Biochemist: The target is a nucleotidyltransferase family protein from bacteria, and the binder is a nanobody. Both chains are numbered sequentially, not by an antibody scheme.
Target sequence: MNPAECIREHMPELRDEYLVSKIGIFGSYARGEANNASDVDVLVEFSRPVDLFHFISLQERLAEILGRKVDLATPRALKPLIKDQILREVLYL
Starting nanobody, the first parent: QVQLVESGGGSVQAGGSLRLSCAASGSISSKDVMGWYRQAPGKQRELVAAILPNGGLYYADFVKGRFTISRDNAKNTVYLQMNSLKPEDTAVYYCKALVRRRGRGGRLRNYWGQGTQVTVSS

Backbone model:
């Protein structure tokens, strides 16, 4: 099952338990360039402010759901030089 | 099950120091995330400091330079050394742990202590 389908199947949990308001895939998976070793790049926004413990909890839960390492980011944490490219390529779920 | 018991709170004058301790019991390891939150009257609980699984340290901007978090893995105890205390630091301080339960696909569980009062008078 591809990463997007796995995340979509868990959307109620992510929204209700993890406060996710928007979630998308970017990077190599979004560009169709991923291989067996690729991490999954995930962009997330929350329905209200969250702290570091919450962020770590979500990253680990996504890794469990996807069966591989997840690099979780928010738009605010993106470096300006690459932010526009990421926002253009992100596949929102 | 994990139980967290805080100690070390009390009253001090501005400029003083306190050392908080959080003793963890039960199924907890050095790879679990532990940290400190605080809640002042009428405010939301906020993260103060944490120790990450890789040993990295996090400090909130408001306490950087004044507080130090550390862990004694042999005792499963996390400490918060608080120096140069200010009246604005008055709050109930809570220990938190994020613990992965054992078993296939084990999920993360949050555990909180009961809290310890810190009062800083001017």
């Amino acid at each position: 099952m591809n990463p997007a389908e796995c995340i979509r199947e868990h959307m109620p949990e992510l929204r209700d338990e993890y406060l996710v308001s928007k979630i998308g895939i970017f990077g190599s998976y979004a560009r169709g360039e991923a291989n067996n070793a690729s991490d999954v790049d995930v962009l997330v926004e929350f329905s209200r402010p969250v702290d570091l413990f919450h962020f770590i909890s979500l990253q680990e839960r996504l890794a469990e759901i996807l069966g591989r390492k997840v690099d979780l980011a928010t738009p605010r944490a993106l470096k300006p030089l690459i932010k526009d490219q990421i926002l253009r390529e992100v596949l929102y779920l | 099950q994990v139980q967290l018991v805080e100690s070390g709170g009390g009253s001090v004058q501005a400029g003083g120091s306190l050392r908080l301790s959080c003793a963890a019991s039960g199924s907890i390891s050095s790879k679990d995330v532990m940290g400190w939150y605080r809640q002042a009257p009428g405010k939301q609980r906020e993260l103060v400091a944490a120790i990450l699984p890789n040993g990295g340290l996090y400090y909130a901007d408001f306490v950087k330079g004044r507080f130090t978090i550390s862990r004694d893995n042999a005792k499963n105890t996390v400490y918060l050394q608080m120096n140069s205390l200010k009246p604005e630091d008055t709050a109930v301080y809570y220990c938190k742990a994020l613990v992965r339960r054992r078993g296939r696909g084990g999920r993360l569980r949050n555990y909180w202590g009961q809290g310890t009062q810190v009062t800083v008078s001017s």
Every structure and every change in binding discussed here is computed by a model; none has been measured. The first variant is N110->H, near the end of CDR3. What does N110 do, and what does histidine change?

Structural biologist: N110 has no lasting contact with the target. The variant scores level with the parent, so the parent stays. H110 finds no lasting contact either, which fits a position that is idle in this pose.

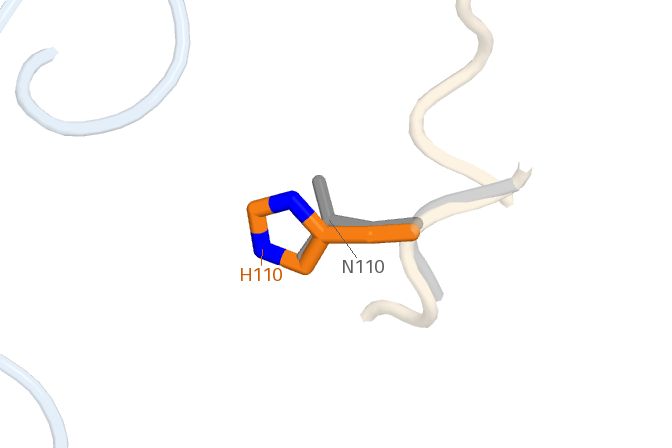
N110->H, with the old side chain in gray and the new one in orange; target residues would be blue, but none is close enough to be drawn. Dashes in these pictures mark polar contacts in a single prediction; the text goes by what most predictions agree on, which may be fewer bonds.

Biochemist: Next is R100->P, in the middle of CDR3. What would the arginine be giving up?

Structural biologist: R100 forms salt bridges with target E60 and E64, two acids on a helix. The replacement is expected to hurt binding, and the parent is kept. The model gives no reliable placement for P100, so its contacts can't be read. The likely cost is the positive charge, which proline cannot supply.

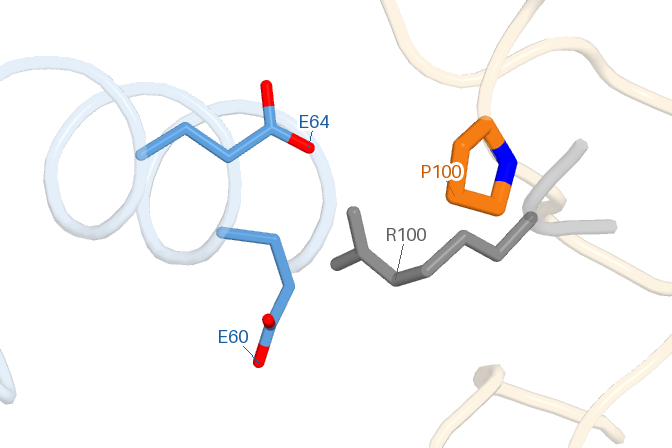
R100->P, drawn with target E60 and E64.

Biochemist: Two positions earlier in CDR3, L98->Y trades a greasy side chain for a larger ring with a hydroxyl. What is L98 touching?

Structural biologist: It rests against target F53 and S57. The calculation disfavors the tyrosine, and the parent is unchanged. Y98 has no trustworthy placement, so the cause stays open; the ring may simply be too large for the space leucine fills.

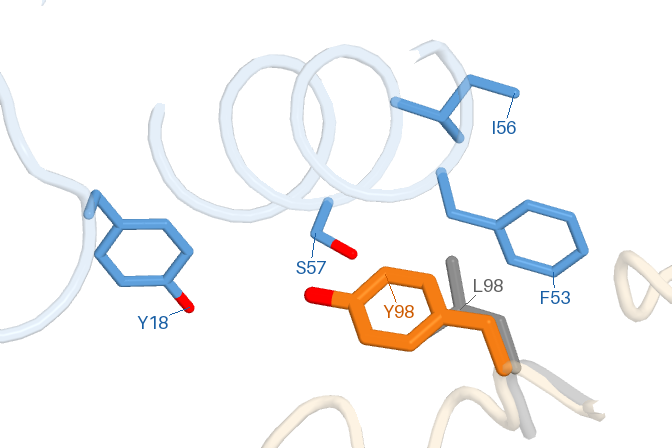
L98->Y, with the variant laid onto the earlier design's pose, near target Y18, F53, I56 and S57.

Biochemist: Now a triple variant: D32->F/V33->I in CDR1, with P53->R in CDR2. What do the old residues contribute?

Structural biologist: Only V33 has a lasting contact, with target F53. D32 and P53 have none. The variant scores far above the parent and becomes the new parent. F32 now lies against target E60, and I33 reaches both F53 and I56, while R53 still has no lasting contact.

CDR3 also resettles. L108 rests on target E64 and its backbone hydrogen-bonds to that residue, and N110 hydrogen-bonds to target S57. In exchange, L98 leaves F53 and R100 keeps E64 but loses E60. Added nonpolar surface in CDR1 probably helps, though the three replacements were never separated.

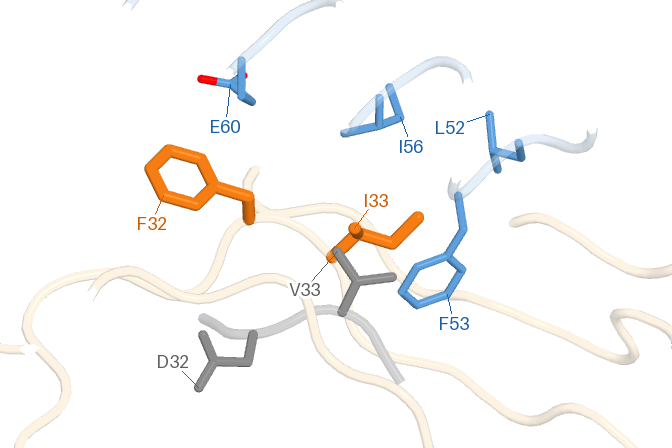
V33->I and D32->F, drawn with target L52, F53, I56 and E60.

Biochemist: With that parent, R101->D/N110->H changes two CDR3 positions. Does N110 matter more now?

Structural biologist: It has more to lose, since it now hydrogen-bonds to target S57; R101 has no lasting contact. The variant scores below the parent, which is retained. H110 only grazes S57, and D101 touches nothing lasting. L98 regains F53, but L108 loses its contact and backbone hydrogen bond with E64. Those losses may explain the drop, but they can't be assigned to either replacement.

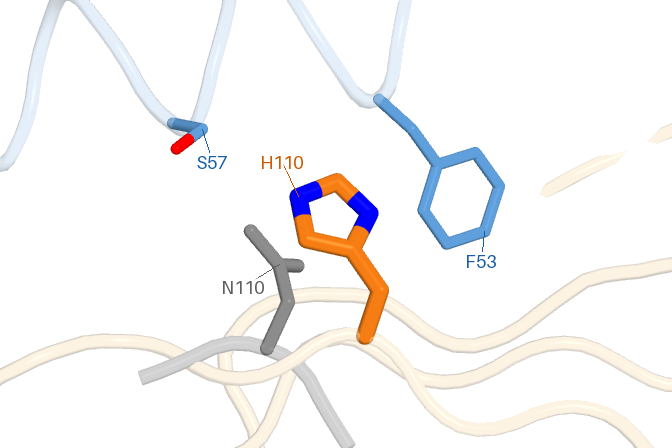
N110->H, drawn with target F53 and S57.

Biochemist: G106->H/L108->I puts a ring where there was no side chain and reshapes a leucine. What was there before?

Structural biologist: G106 makes no lasting contact. L108 rests on target E60 and E64, and its backbone hydrogen-bonds to E64. The pair is predicted to diminish binding greatly, so the parent holds.

I108 merely brushes S57 and H106 brushes E64. F32 leaves E60, and N110 loses S57. R53 gains a salt bridge with E60, while A50 and L98 both meet F53, yet these gains don't compensate. Histidine's bulk at a glycine position may disturb the loop, but this pair alone can't show it.

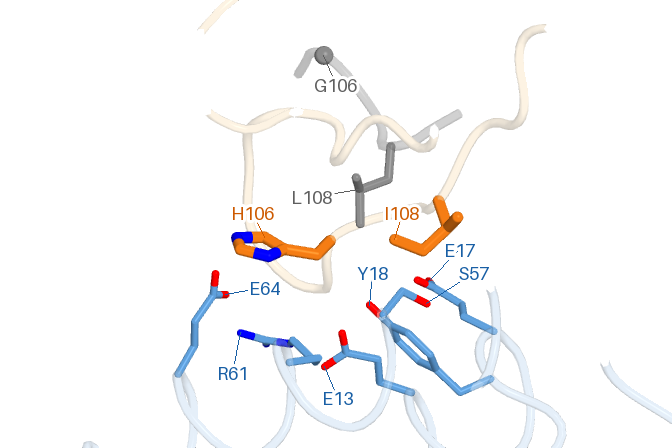
L108->I and G106->H, with the old binder laid onto the new pose, near target E13, E17, Y18, S57, R61 and E64.

Biochemist: What about F32->P/R107->K, one replacement in CDR1 and one in CDR3? Lysine at least keeps the charge.

Structural biologist: F32 rests on target E60. R107 forms a salt bridge with target E13, though it also sits near the like-charged R61. This variant scores far below the parent and is dropped. P32 has no lasting contact, and K107 only skims E17.

L108 also loses E64, and N110 loses S57. R53 again pairs with E60, and A50 and L98 again meet F53. Losing the aromatic ring is a plausible part of the cost, but the two replacements can't be told apart.

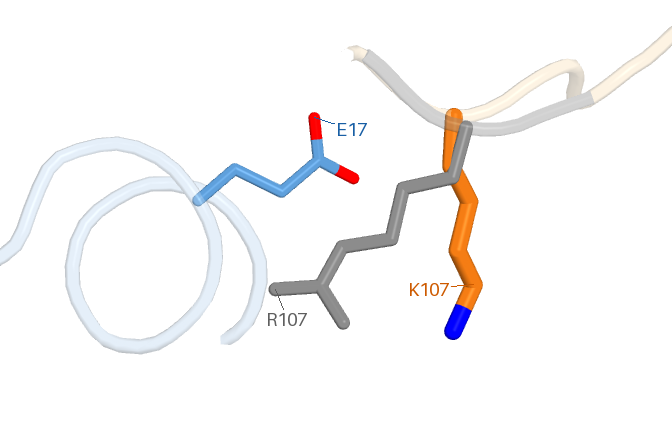
R107->K, with the old binder laid onto the new pose, near target E17.

Biochemist: N110->H returns, this time alone on the current parent. Is it still neutral?

Structural biologist: The asparagine now has its hydrogen bond to target S57. Here histidine is strongly disfavored by the calculation, and the parent remains. H110 just grazes target H54. F32 loses E60, and the backbone of L108 loses its hydrogen bond to E64. L47 and A50 gain contacts with L52 and F53, and R53 rests on E60. The larger ring probably doesn't fit where asparagine made its bond.

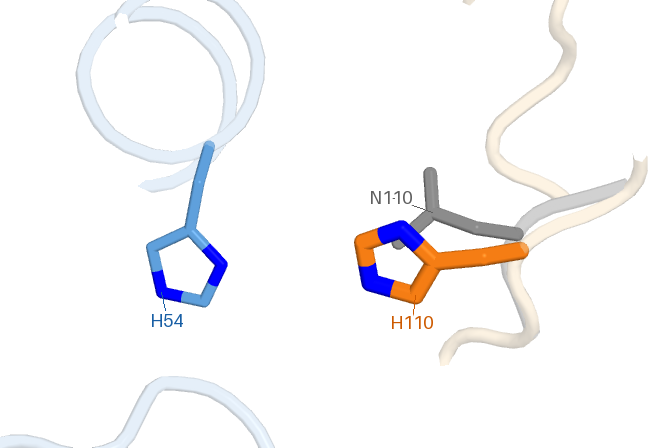
N110->H, with the old binder laid onto the new pose, near target H54.

Biochemist: R102->S/G106->H/N110->H changes three CDR3 positions together. Do the first two touch the target?

Structural biologist: Neither R102 nor G106 does so lastingly; N110 holds S57. The triple variant is expected to hurt binding badly, leaving the parent in place. The whole binder settles differently: S102 and H110 have no lasting contact, and H106 only brushes E17.

F32 loses E60 and R107 loses its salt bridge with E13, while R53 gains a salt bridge and a backbone hydrogen bond with E60. N110->H was already costly alone on this parent, so it probably contributes, but the other two can't be judged.

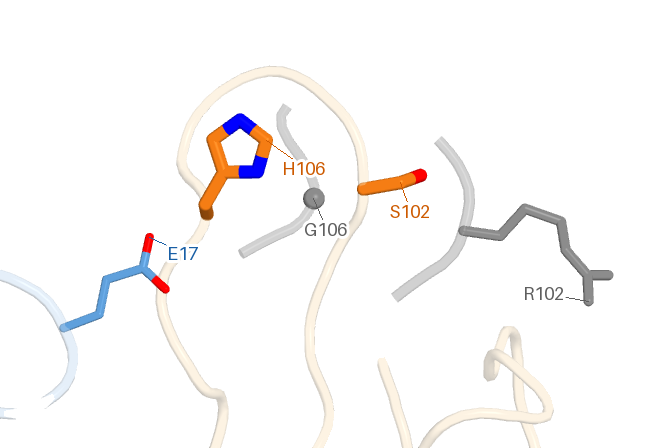
G106->H and R102->S, with the old binder laid onto the new pose, near target E17.

Biochemist: Back to L98, now with phenylalanine: L98->F. This ring has no hydroxyl. Does that suit the site better?

Structural biologist: L98 currently rests on target S57 and E60. Phenylalanine scores far below it, and the parent stands. F98 has no dependable placement, so no contacts can be compared. Since tyrosine also fell, the aromatic ring itself may be the difficulty, rather than polarity.

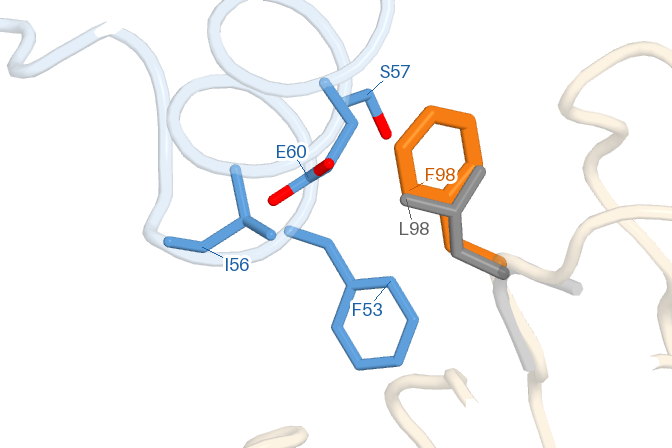
L98->F, with the variant laid onto the earlier design's pose, near target F53, I56, S57 and E60.

Biochemist: K31->I, in CDR1, swaps a positive charge for a nonpolar side chain. Is K31 in contact with anything?

Structural biologist: Nothing lasting on the target. Even so, the replacement is predicted to boost binding, and this variant becomes the parent. I31 has no lasting contact either, so the contacts do not explain the gain.

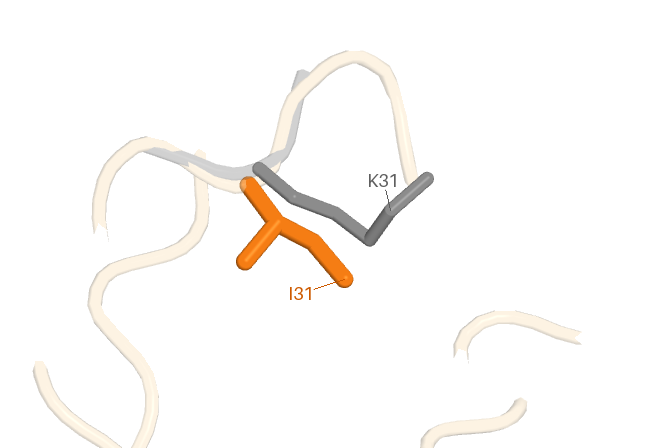
K31->I; no target residue is close enough to be drawn.

Biochemist: On that parent, A97->G/L98->I trims one CDR3 residue and changes the branching of the next. What do they hold?

Structural biologist: A97 only grazes target F53. L98 rests on I56, S57 and E60. The variant scores below the parent, so nothing is carried forward. G97 still grazes F53, while I98 shifts to F53 and S57. A50 gains F53, and N110 loses its hydrogen bond to S57. Isoleucine is as greasy as leucine, so shape may matter here, but glycine's added flexibility could be at fault instead.

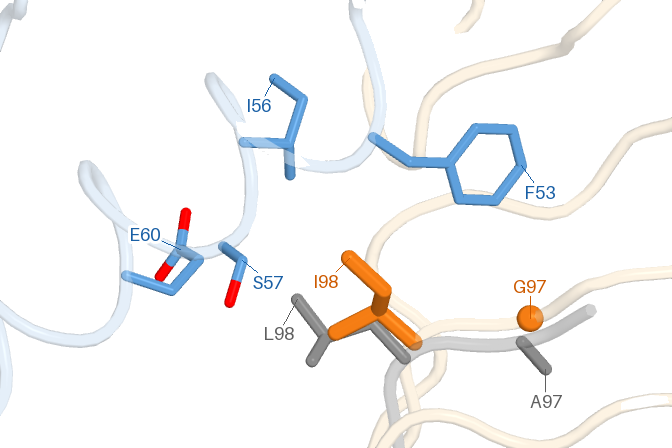
L98->I and A97->G, drawn with target F53, I56, S57 and E60.

Biochemist: I33->S tests the CDR1 isoleucine by itself. How much does it cover?

Structural biologist: I33 lies against target L52, F53 and I56. Serine is predicted to diminish binding sharply, and the parent is kept. S33 keeps only F53. L98 loses E60 and N110 loses S57, while A50 gains F53. A small polar side chain is probably a poor match for this nonpolar patch.

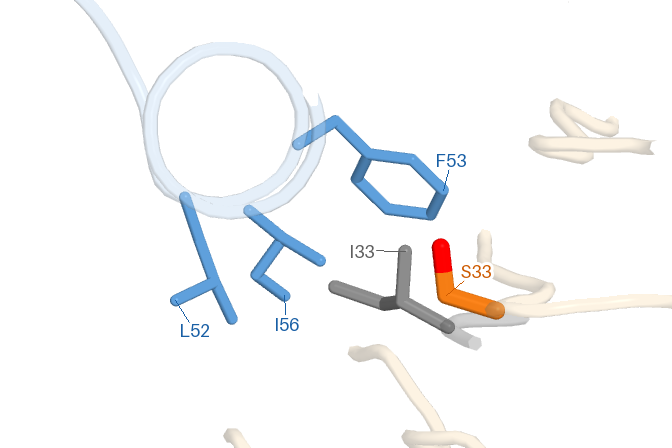
I33->S, drawn with target L52, F53 and I56.

Biochemist: L52->Q/L108->I pairs a CDR2 replacement with one already seen in CDR3. What is at stake?

Structural biologist: The binder's L52 rests on target I56, and L108 on target E60 and E64. The variant comes out even with the parent, which is not replaced. Q52 still covers I56. I108 keeps both acids and adds a backbone hydrogen bond to E64, but R100 loses its salt bridge there. That exchange may roughly balance. Isoleucine at 108 is at least tolerated in this pairing, so the earlier large loss alongside G106->H need not be its doing.

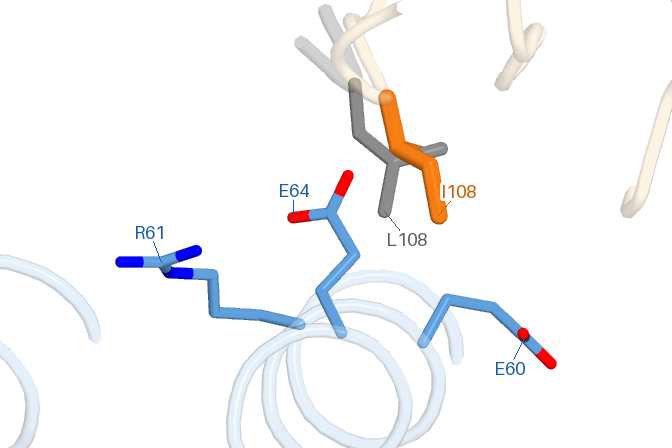
L108->I, drawn with target E60, R61 and E64.

Biochemist: L108->A/N110->H shortens one CDR3 side chain and brings the histidine back. What do the current residues do?

Structural biologist: L108 rests on target E60 and E64, and N110 hydrogen-bonds to S57. The pair scores above the parent and replaces it. A108 gives up the side-chain packing but has a backbone hydrogen bond to E64. H110 now rests on F53, its first substantial contact, and R107 adds packing against R61.

Histidine did not help in any earlier variant, and here it arrives with a smaller neighbor. Alanine may make room for the ring. L108->A was never tried alone, so the credit belongs to the pair.

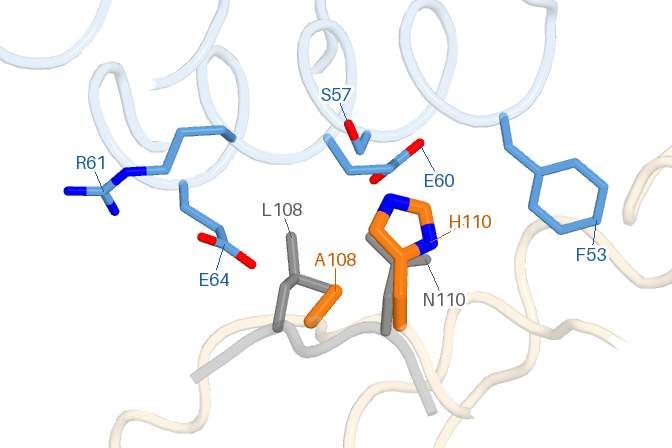
L108->A and N110->H, drawn with target F53, S57, E60, R61 and E64.

Biochemist: F32->S/Y58->D removes two aromatic rings, one from CDR1 and one from CDR2. What were they doing?

Structural biologist: F32 rests on target E60, and Y58 on target L52. The variant is strongly disfavored, and the parent survives. S32 and D58 still touch the same residues, and R100 even adds a salt bridge with E60. Y37 loses its packing on target D51. Contact alone is evidently not enough: small or charged polar groups probably cover these spots less well than rings, though the two losses can't be separated.

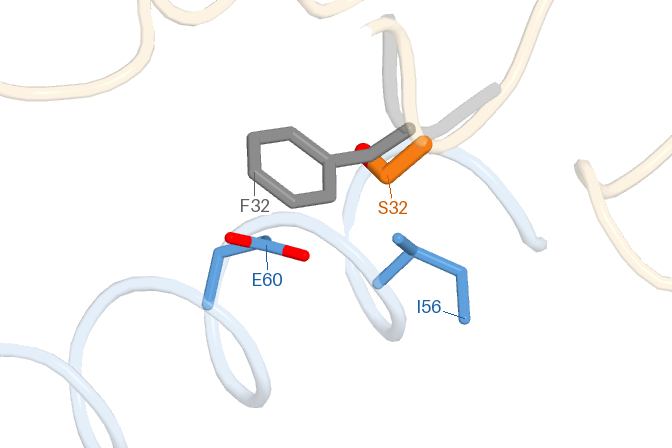
F32->S, drawn with target I56 and E60.

Biochemist: F32->H keeps a ring at position 32 but makes it polar. Is that a fair exchange against E60?

Structural biologist: Phenylalanine only packs there. Histidine packs on E60 and hydrogen-bonds to it, and R100 gains a salt bridge with the same acid. Nevertheless, the variant merely matches the parent, which remains. The new polar contacts may be offset by the loss of nonpolar surface.

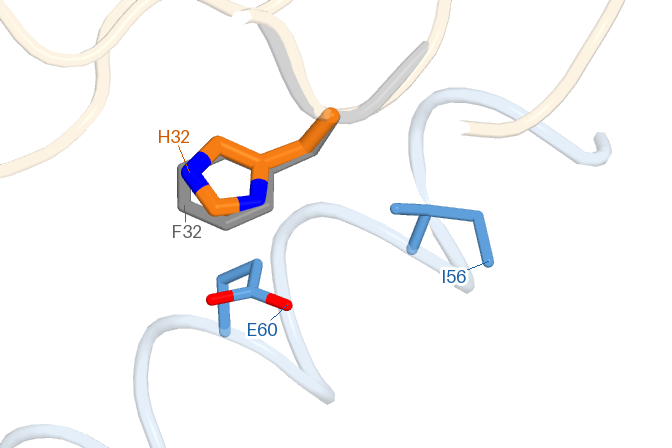
F32->H, drawn with target I56 and E60.

Biochemist: M34->Y/K96->M changes a CDR1 residue and the lysine near the start of CDR3. Which of them meets the target?

Structural biologist: K96 rests on target F53, and M34 just grazes it. The pair is expected to hurt binding badly, so the parent is again retained. Neither new side chain has a reliable placement. Tyrosine's extra bulk is one possible problem, but the contacts can't settle it.

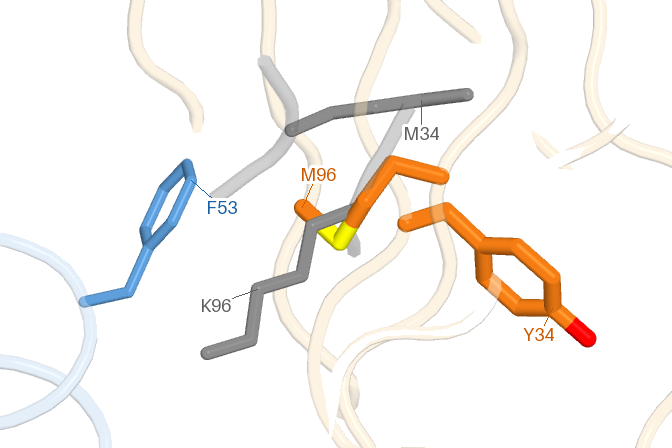
K96->M and M34->Y, drawn with target F53.

Biochemist: Which design is best overall, then?

Structural biologist: It is the parent set by L108->A/N110->H. It carries K31->I, D32->F, V33->I, P53->R, L108->A and N110->H, and it scores far above the starting nanobody. The model is confident of its interface, but whether it really binds is unknown.
Final nanobody: QVQLVESGGGSVQAGGSLRLSCAASGSISSIFIMGWYRQAPGKQRELVAAILRNGGLYYADFVKGRFTISRDNAKNTVYLQMNSLKPEDTAVYYCKALVRRRGRGGRARHYWGQGTQVTVSS

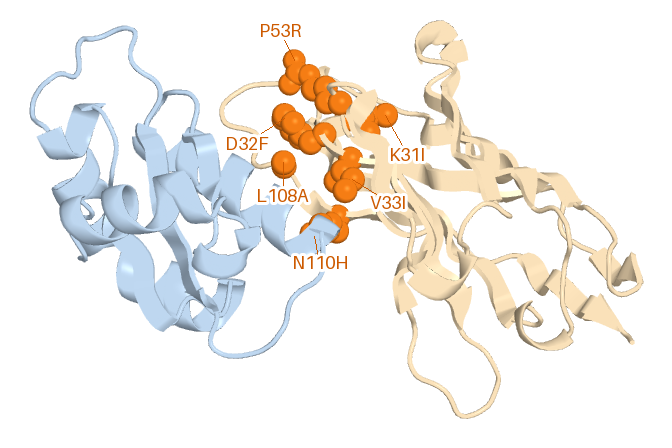
The whole final complex, with the target in pale blue, the binder in pale orange and the side chains that differ from the start as orange spheres.

Biochemist: What do the predictions favor in a binder for this target?

Structural biologist: They favor a nonpolar center with positive charge beside it. The center is target L52, F53 and I56. Position 33 wants a branched, greasy side chain: isoleucine serves well, and serine alone is costly. Position 98 favors leucine. Tyrosine and phenylalanine each fail there alone, and isoleucine fell only in company with A97->G. Position 32 favors an aromatic ring, with phenylalanine and histidine about equal; proline and serine came with large losses, but each had a partner.

Around that center, the target's acids suit arginine. R100 pairs with E64, and proline there is unfavorable. R107 pairs with E13 and E17; lysine was tried only alongside F32->P, so its own effect is unknown. Y37 hydrogen-bonds to target D51, L47 and K96 rest on F53, and Y58 covers L52. Y37 and L47 were never changed, and K96 and Y58 only in pairs, so keeping them is the cautious choice.

Positions 108 and 110 should be chosen together. Histidine at 110 is predicted to help only with alanine at 108; beside leucine it ranges from neutral to very costly. Histidine at 106 is best avoided, since both variants carrying it fell far, though never alone.

Finally, a new contact is not a gain in itself. R53 pairs with E60 in several variants that score far below their parent, while K31->I is favored without touching the target at all.